User: The target is a DUF1330 domain-containing protein from Actinomycetospora.

Target sequence: MPYTHLDPRRLHAIDGVPTGEPVTMLNLVRFREQADYGPDSSHEPCSGRTAYLERYVPAFRAIAPTFGGASPVYLGDAHDLLVGPDDERWDLVALMRYPDLPSLQAFLDDERYLREAAPHRVAALADWRFQVTSAR

Starting binder sequence: MKTYYEQLEEQARAIKEMAREQGSVTKADVKAQFPDITQKDFLYIQQVFGPDDPEVRAALNRILAE

Reply: All structures and binding changes here are computed predictions, not laboratory measurements.

User: The first trial changes the binder's Gln39 to His and Gln47 to His, both in helix 3. Gln39 grazes target Glu111, and Gln47 hydrogen-bonds to target Arg121. Would binding suffer?

Reply: Yes, predicted binding suffers. His39 rests against target Glu111, and His47 bonds to both Arg121 and the Leu6 backbone, but binder Pro51 loses target His5. The stiffer rings may displace the neighboring loop.

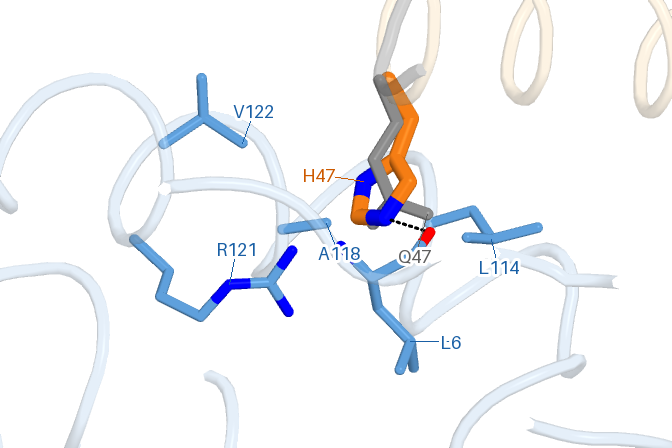
Gln47 to His near target Leu6 and Arg121, with the old side chain gray, the new one orange and target residues blue. In every panel, a dashed line is a polar contact in that particular model; the text follows the consensus of the predictions, so the two can differ.

User: Binder Ser24, in a loop, has no lasting target contact. Tyr44, in helix 3, lies against target Pro8, Asp109 and Leu114 and hydrogen-bonds to Asp109. Does Ser24 to Thr with Tyr44 to His enhance binding?

Reply: No, it reduces predicted binding, and the binder has no reliable placement. Histidine may fit this partly nonpolar patch poorly, though the substitutions aren't separated.

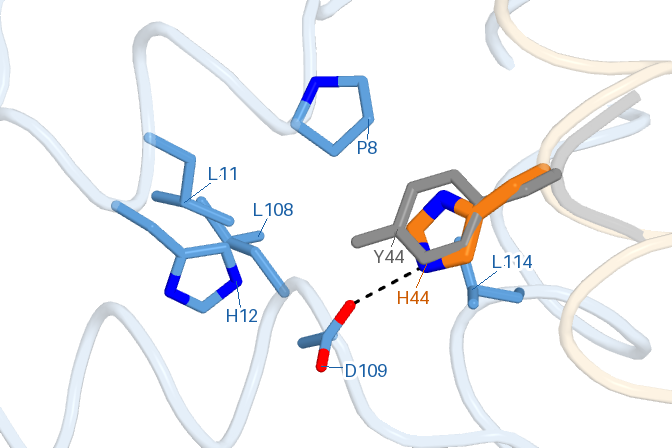
Tyr44 to His near target Pro8, Asp109 and Leu114.

User: Binder Pro51, in the loop after helix 3, touches target His5 and Val122. Pro51 to His: good idea or bad idea?

Reply: Bad idea; predicted binding drops. His51 hydrogen-bonds to target Thr4 and Arg32, but binder Arg57 loses its bond to the target's Asp36 backbone. Proline's rigidity may matter more than added polar contacts.

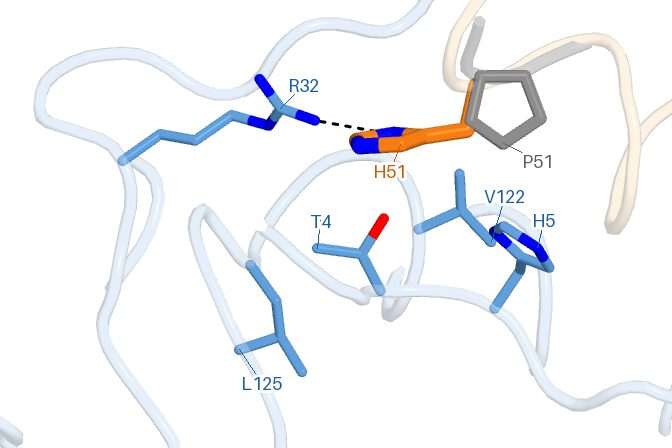
Pro51 to His near target Thr4, Arg32 and Val122.

User: Binder Tyr5, in helix 1, leans on target Arg9, and Tyr44 bonds to target Asp109. With Tyr5 to Asn and Tyr44 to Glu, would binding suffer?

Reply: Yes, heavily, in the prediction, and no dependable complex emerges. Two aromatic surfaces disappear, and Glu44 would probably repel the target's Asp109.

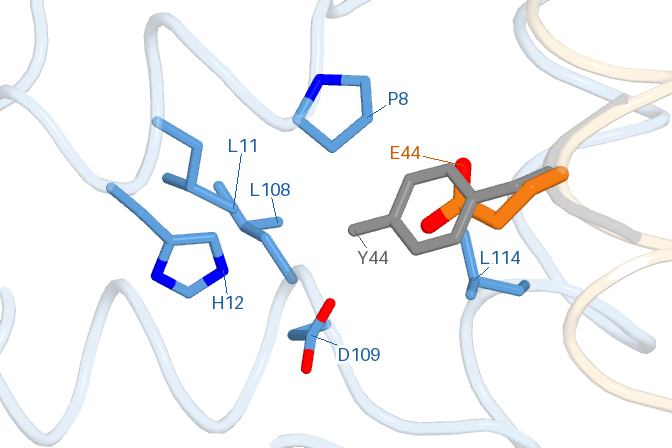
Tyr44 to Glu near target Pro8, Asp109 and Leu114.

User: Binder Leu43, in helix 3, nestles against target Glu111, Leu114 and Arg115. Does Leu43 to Ile enhance binding?

Reply: No, it greatly reduces predicted binding, leaving the binder's position uncertain. Isoleucine is equally greasy but branches nearer the backbone, so this site probably needs leucine's shape.

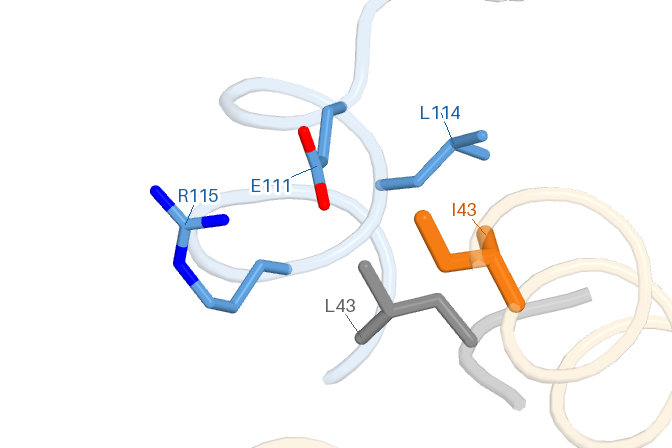
Leu43 to Ile near target Glu111, Leu114 and Arg115.

User: Binder Val48, in helix 3, touches target Pro8, and its backbone bonds to target His5, which Pro51 also touches. Val48 to Leu with Pro51 to Ser: good idea or bad?

Reply: Bad idea; modelled affinity falls. Leu48 contacts target His5 and Pro8 without the backbone bond, and Ser51 only skims the surface. A looser, less snug loop could explain it.

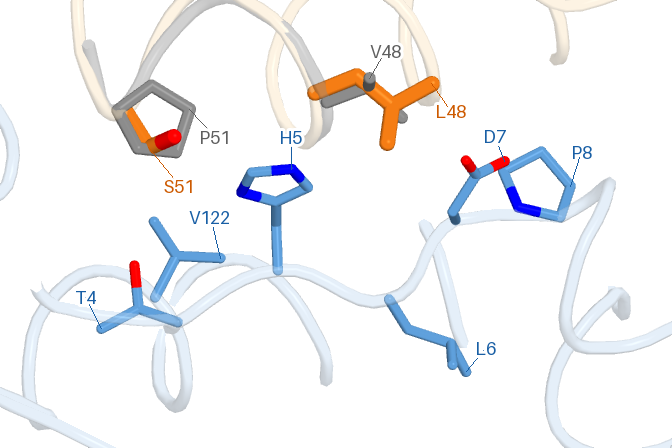
Val48 to Leu and Pro51 to Ser near target His5, Pro8 and Val122.

User: Binder Leu43 sits against target Leu114, and Ala58, in helix 4, against target Pro39. Would binding suffer with Leu43 to Glu and Ala58 to Trp?

Reply: Yes, a large loss is predicted, with no trustworthy docking. Glu43 would replace nonpolar packing with a negative charge beside target Glu111, and Trp58 may be too bulky.

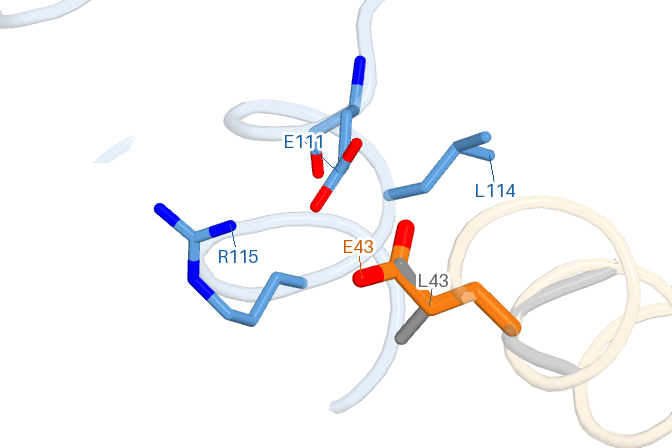
Leu43 to Glu, overlaid on the parent's pose, near target Glu111, Leu114 and Arg115.

User: Binder Asn61, in helix 4, hydrogen-bonds to the backbone of target Tyr37 and Pro39. Does Asn61 to Phe enhance binding?

Reply: Yes, it enhances predicted binding, and this becomes the parent sequence. Phe61 settles against target Tyr37, Pro119 and Val122, while binder Gln46 gains contact with Val122 and Ala58 leaves target Pro39. Covering this nonpolar patch probably outweighs the lost hydrogen bonds.

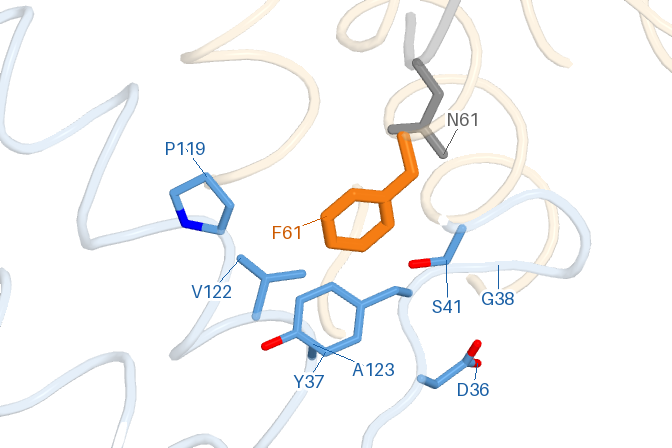
Asn61 to Phe near target Tyr37, Pro119 and Val122.

User: Binder Tyr44 now contacts target Asp109 and Leu114. Pro51 touches target Thr4, His5 and Val122, with a backbone bond to Arg32. Tyr44 to Leu with Pro51 to Tyr: good idea or bad?

Reply: Bad idea; predicted binding drops sharply. Leu44 keeps only target Leu114. Tyr51 reaches target Arg121 and Trp128, but the Arg32 bond goes, as does binder Asp52's bond to the Thr4 backbone. The larger ring may distort the loop.

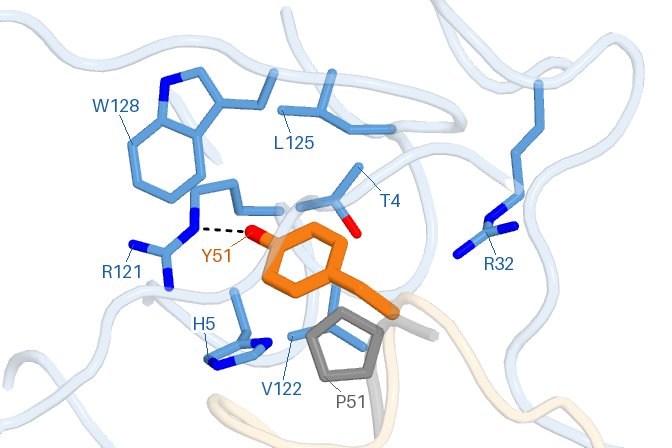
Pro51 to Tyr near target Arg32, Arg121 and Trp128.

User: Binder Lys40, in helix 3, bonds to the target's Asp109 backbone and touches Leu114. Arg57, in helix 4, forms a salt bridge with target Asp36, touches Val122 and lies near the like-charged Arg32. Would Lys40 to Glu with Arg57 to Lys hurt binding?

Reply: Yes, predicted binding suffers severely, and the binder finds no convincing position. Lys57 retains the positive charge, so the likelier cause is Glu40 facing the target's acidic Asp109 and Glu111, though neither substitution is tried alone.

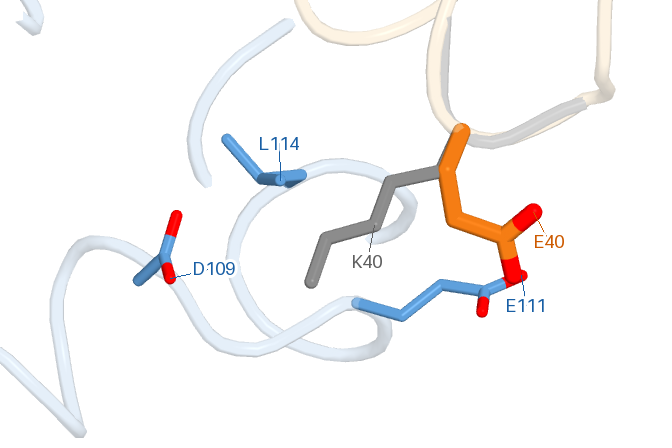
Lys40 to Glu, overlaid on the parent's pose, near target Asp109, Glu111 and Leu114.

User: Binder Tyr44 bonds to target Asp109 and touches Leu114, while loop residue Asp52 hydrogen-bonds to target Thr4 and His5. Does Tyr44 to Gln with Asp52 to Asn enhance binding?

Reply: Yes, computed binding improves, and both substitutions join the parent sequence. Gln44 keeps only target Leu114, and Asn52 just brushes Tyr3 and His5. Binder Gln47 gains target Leu114 and a bond to the Leu6 backbone. Helix 3 may seat better, but the contacts don't clearly explain the gain.

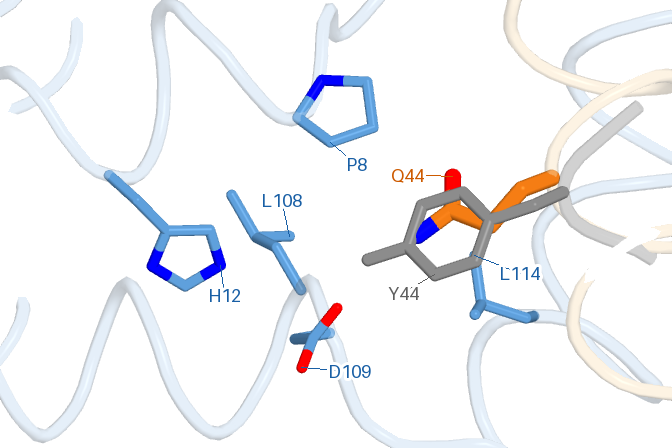
Tyr44 to Gln near target Pro8, Asp109 and Leu114.

User: Binder Pro51 contacts target His5, Arg32 and Val122, and Arg57 pairs with target Asp36. Pro51 to Tyr with Arg57 to Tyr: good idea or bad?

Reply: Bad idea; expected affinity plunges, and the arrangement becomes uncertain. Removing the loop's proline and the salt bridge together probably costs more than two aromatic rings can return.

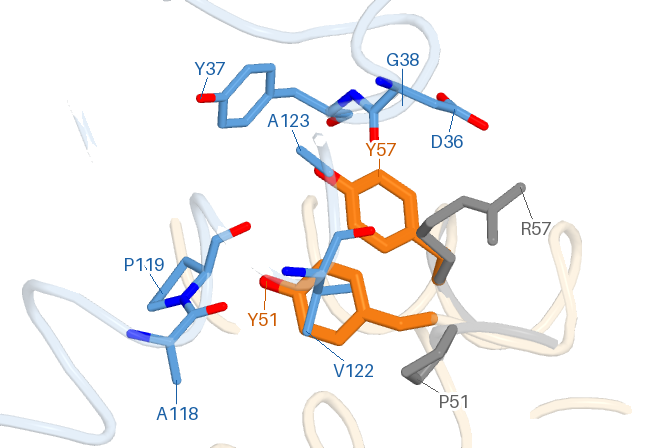
Arg57 to Tyr and Pro51 to Tyr, overlaid on the parent's pose, with target Asp36, Tyr37 and Val122.

User: Binder Phe49, in helix 3, has no consistent target contact, and Phe61 rests on target Tyr37 and Pro119. Would binding suffer with Phe49 to Met and Phe61 to Tyr?

Reply: Yes, predicted binding falls steeply. Met49 also stays off the target, while Tyr61 keeps the packing and adds hydrogen bonds to the backbone of target Pro119 and Ala123. These contacts don't explain the loss. Burying the hydroxyl may be costly, or Phe49 may support the binder's fold.

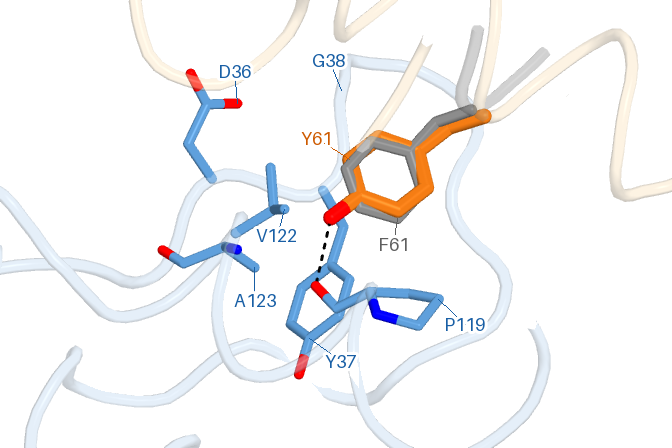
Phe61 to Tyr near target Tyr37, Pro119 and Ala123.

User: Binder Val48 touches target Pro8, and Asn52 grazes target Tyr3 and His5. Does Val48 to Ile with Asn52 to Asp enhance binding?

Reply: No, predicted binding is about the same, so the parent sequence stays. Ile48 keeps target Pro8, and Asp52 restores the bonds to Thr4 and His5, while binder Gln47 loses its bond to target Leu6. This hints that Gln44 drives the earlier gain, although Ile48 clouds the comparison.

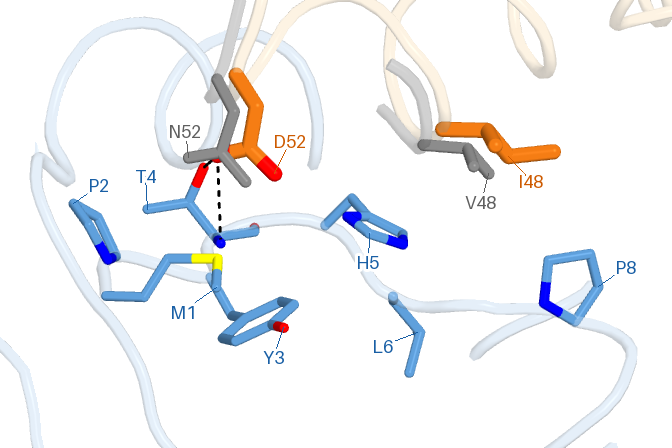
Asn52 to Asp and Val48 to Ile near target Thr4, His5 and Pro8.

User: Binder Leu43 contacts target Leu114 and Arg115, and Gln44 also touches Leu114. Leu43 to Ile with Gln44 to Arg: good idea or bad?

Reply: Bad idea; modelled binding drops a long way, with no well-defined complex. Ile43 alone does similar damage in the starting binder, so this says little about Arg44.

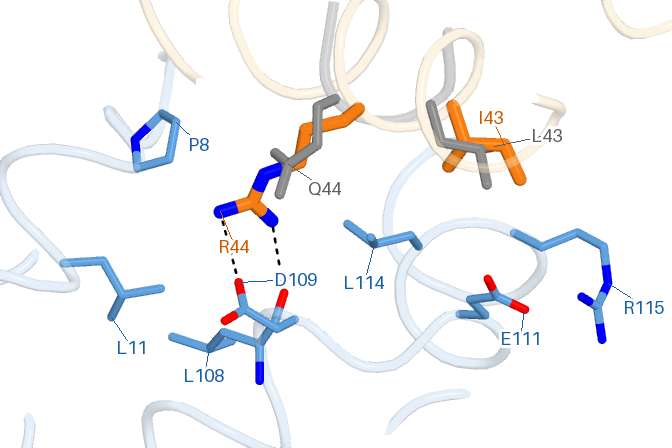
Gln44 to Arg and Leu43 to Ile near target Asp109, Leu114 and Arg115.

User: Binder Gln46, in helix 3, lightly touches target Val122, and Phe61 covers target Tyr37 and Pro119. Would Gln46 to Lys with Phe61 to Asn hurt binding?

Reply: Yes, substantially, by prediction. Lys46 makes no stable contact, Asn61 bonds only to the target's Pro39 backbone, and binder Pro51 loses target His5 and Arg32. Giving up the aromatic packing probably contributes, consistent with the gain from Phe61 alone.

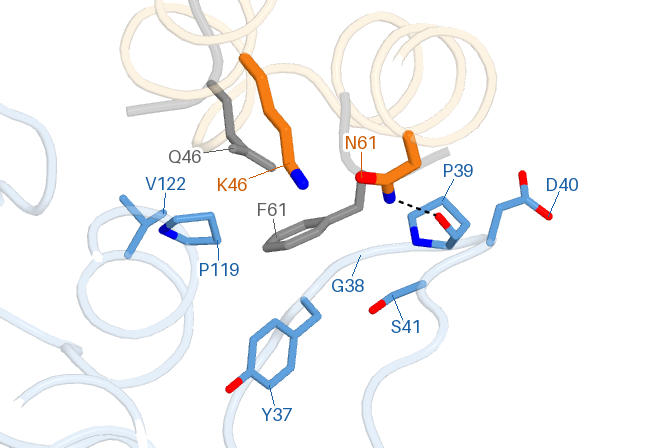
Phe61 to Asn and Gln46 to Lys near target Tyr37, Pro39 and Val122.

User: Binder Glu9, in helix 1, has no regular target contact, and Gln46 skims target Val122. Does Glu9 to Asp with Gln46 to Leu enhance binding?

Reply: Yes, it enhances predicted binding, and both substitutions are kept. Asp9 stays off the target, while Leu46 fits against target Pro119 and Val122. Extending the nonpolar cover beside binder Phe61 is the likely reason, though Asp9 could contribute indirectly.

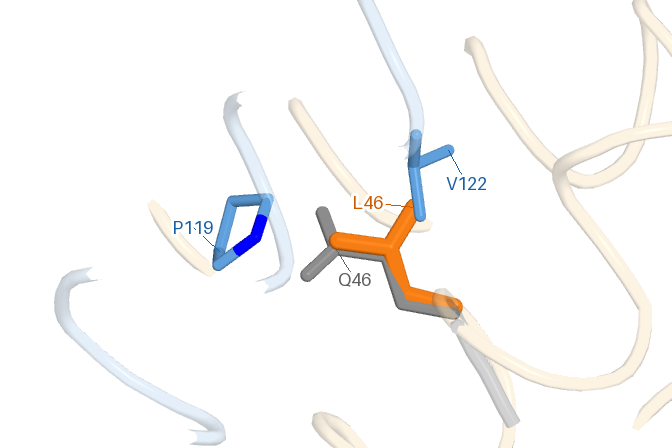
Gln46 to Leu near target Pro119 and Val122.

User: Which design is best overall, and what does this target want?

Reply: The best carries Glu9 to Asp, Tyr44 to Gln, Gln46 to Leu, Asp52 to Asn and Asn61 to Phe. Its interface is confidently modelled, and it is predicted to bind far better than the starting binder.

Final binder sequence: MKTYYEQLDEQARAIKEMAREQGSVTKADVKAQFPDITQKDFLQILQVFGPNDPEVRAALFRILAE

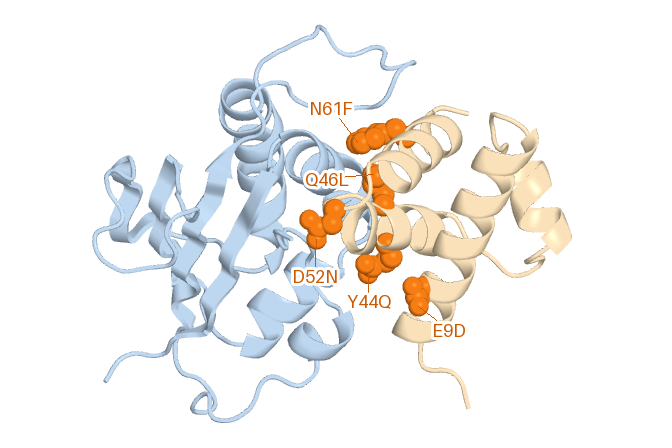
The final complex, with the target pale blue, the binder pale orange and side chains that differ from the start as orange spheres.

The predictions favor well-shaped nonpolar side chains: binder Phe61 on target Tyr37 and Pro119, Leu43 on target Leu114 and Arg115, and Pro51 on target His5 and Val122. Each has support from a single substitution. Paired substitutions also point to Leu46 on target Pro119 and Val122, neutral Gln44 beside target Leu114, and valine or isoleucine at binder position 48 against target Pro8.

Around these, the favored design keeps binder Lys40 at the target's Asp109 backbone, Gln47 bonded to target Arg121, and Arg57 and Arg62 paired with target Asp36 and Asp40.

The predictions argue against isoleucine at binder position 43, replacing Pro51 and, less certainly, acidic residues at 40, 43 or 44, which face the target's Asp109 and Glu111. They also caution against chasing hydrogen bonds, since variants with His47, His51 or Tyr61 add them and still fare worse.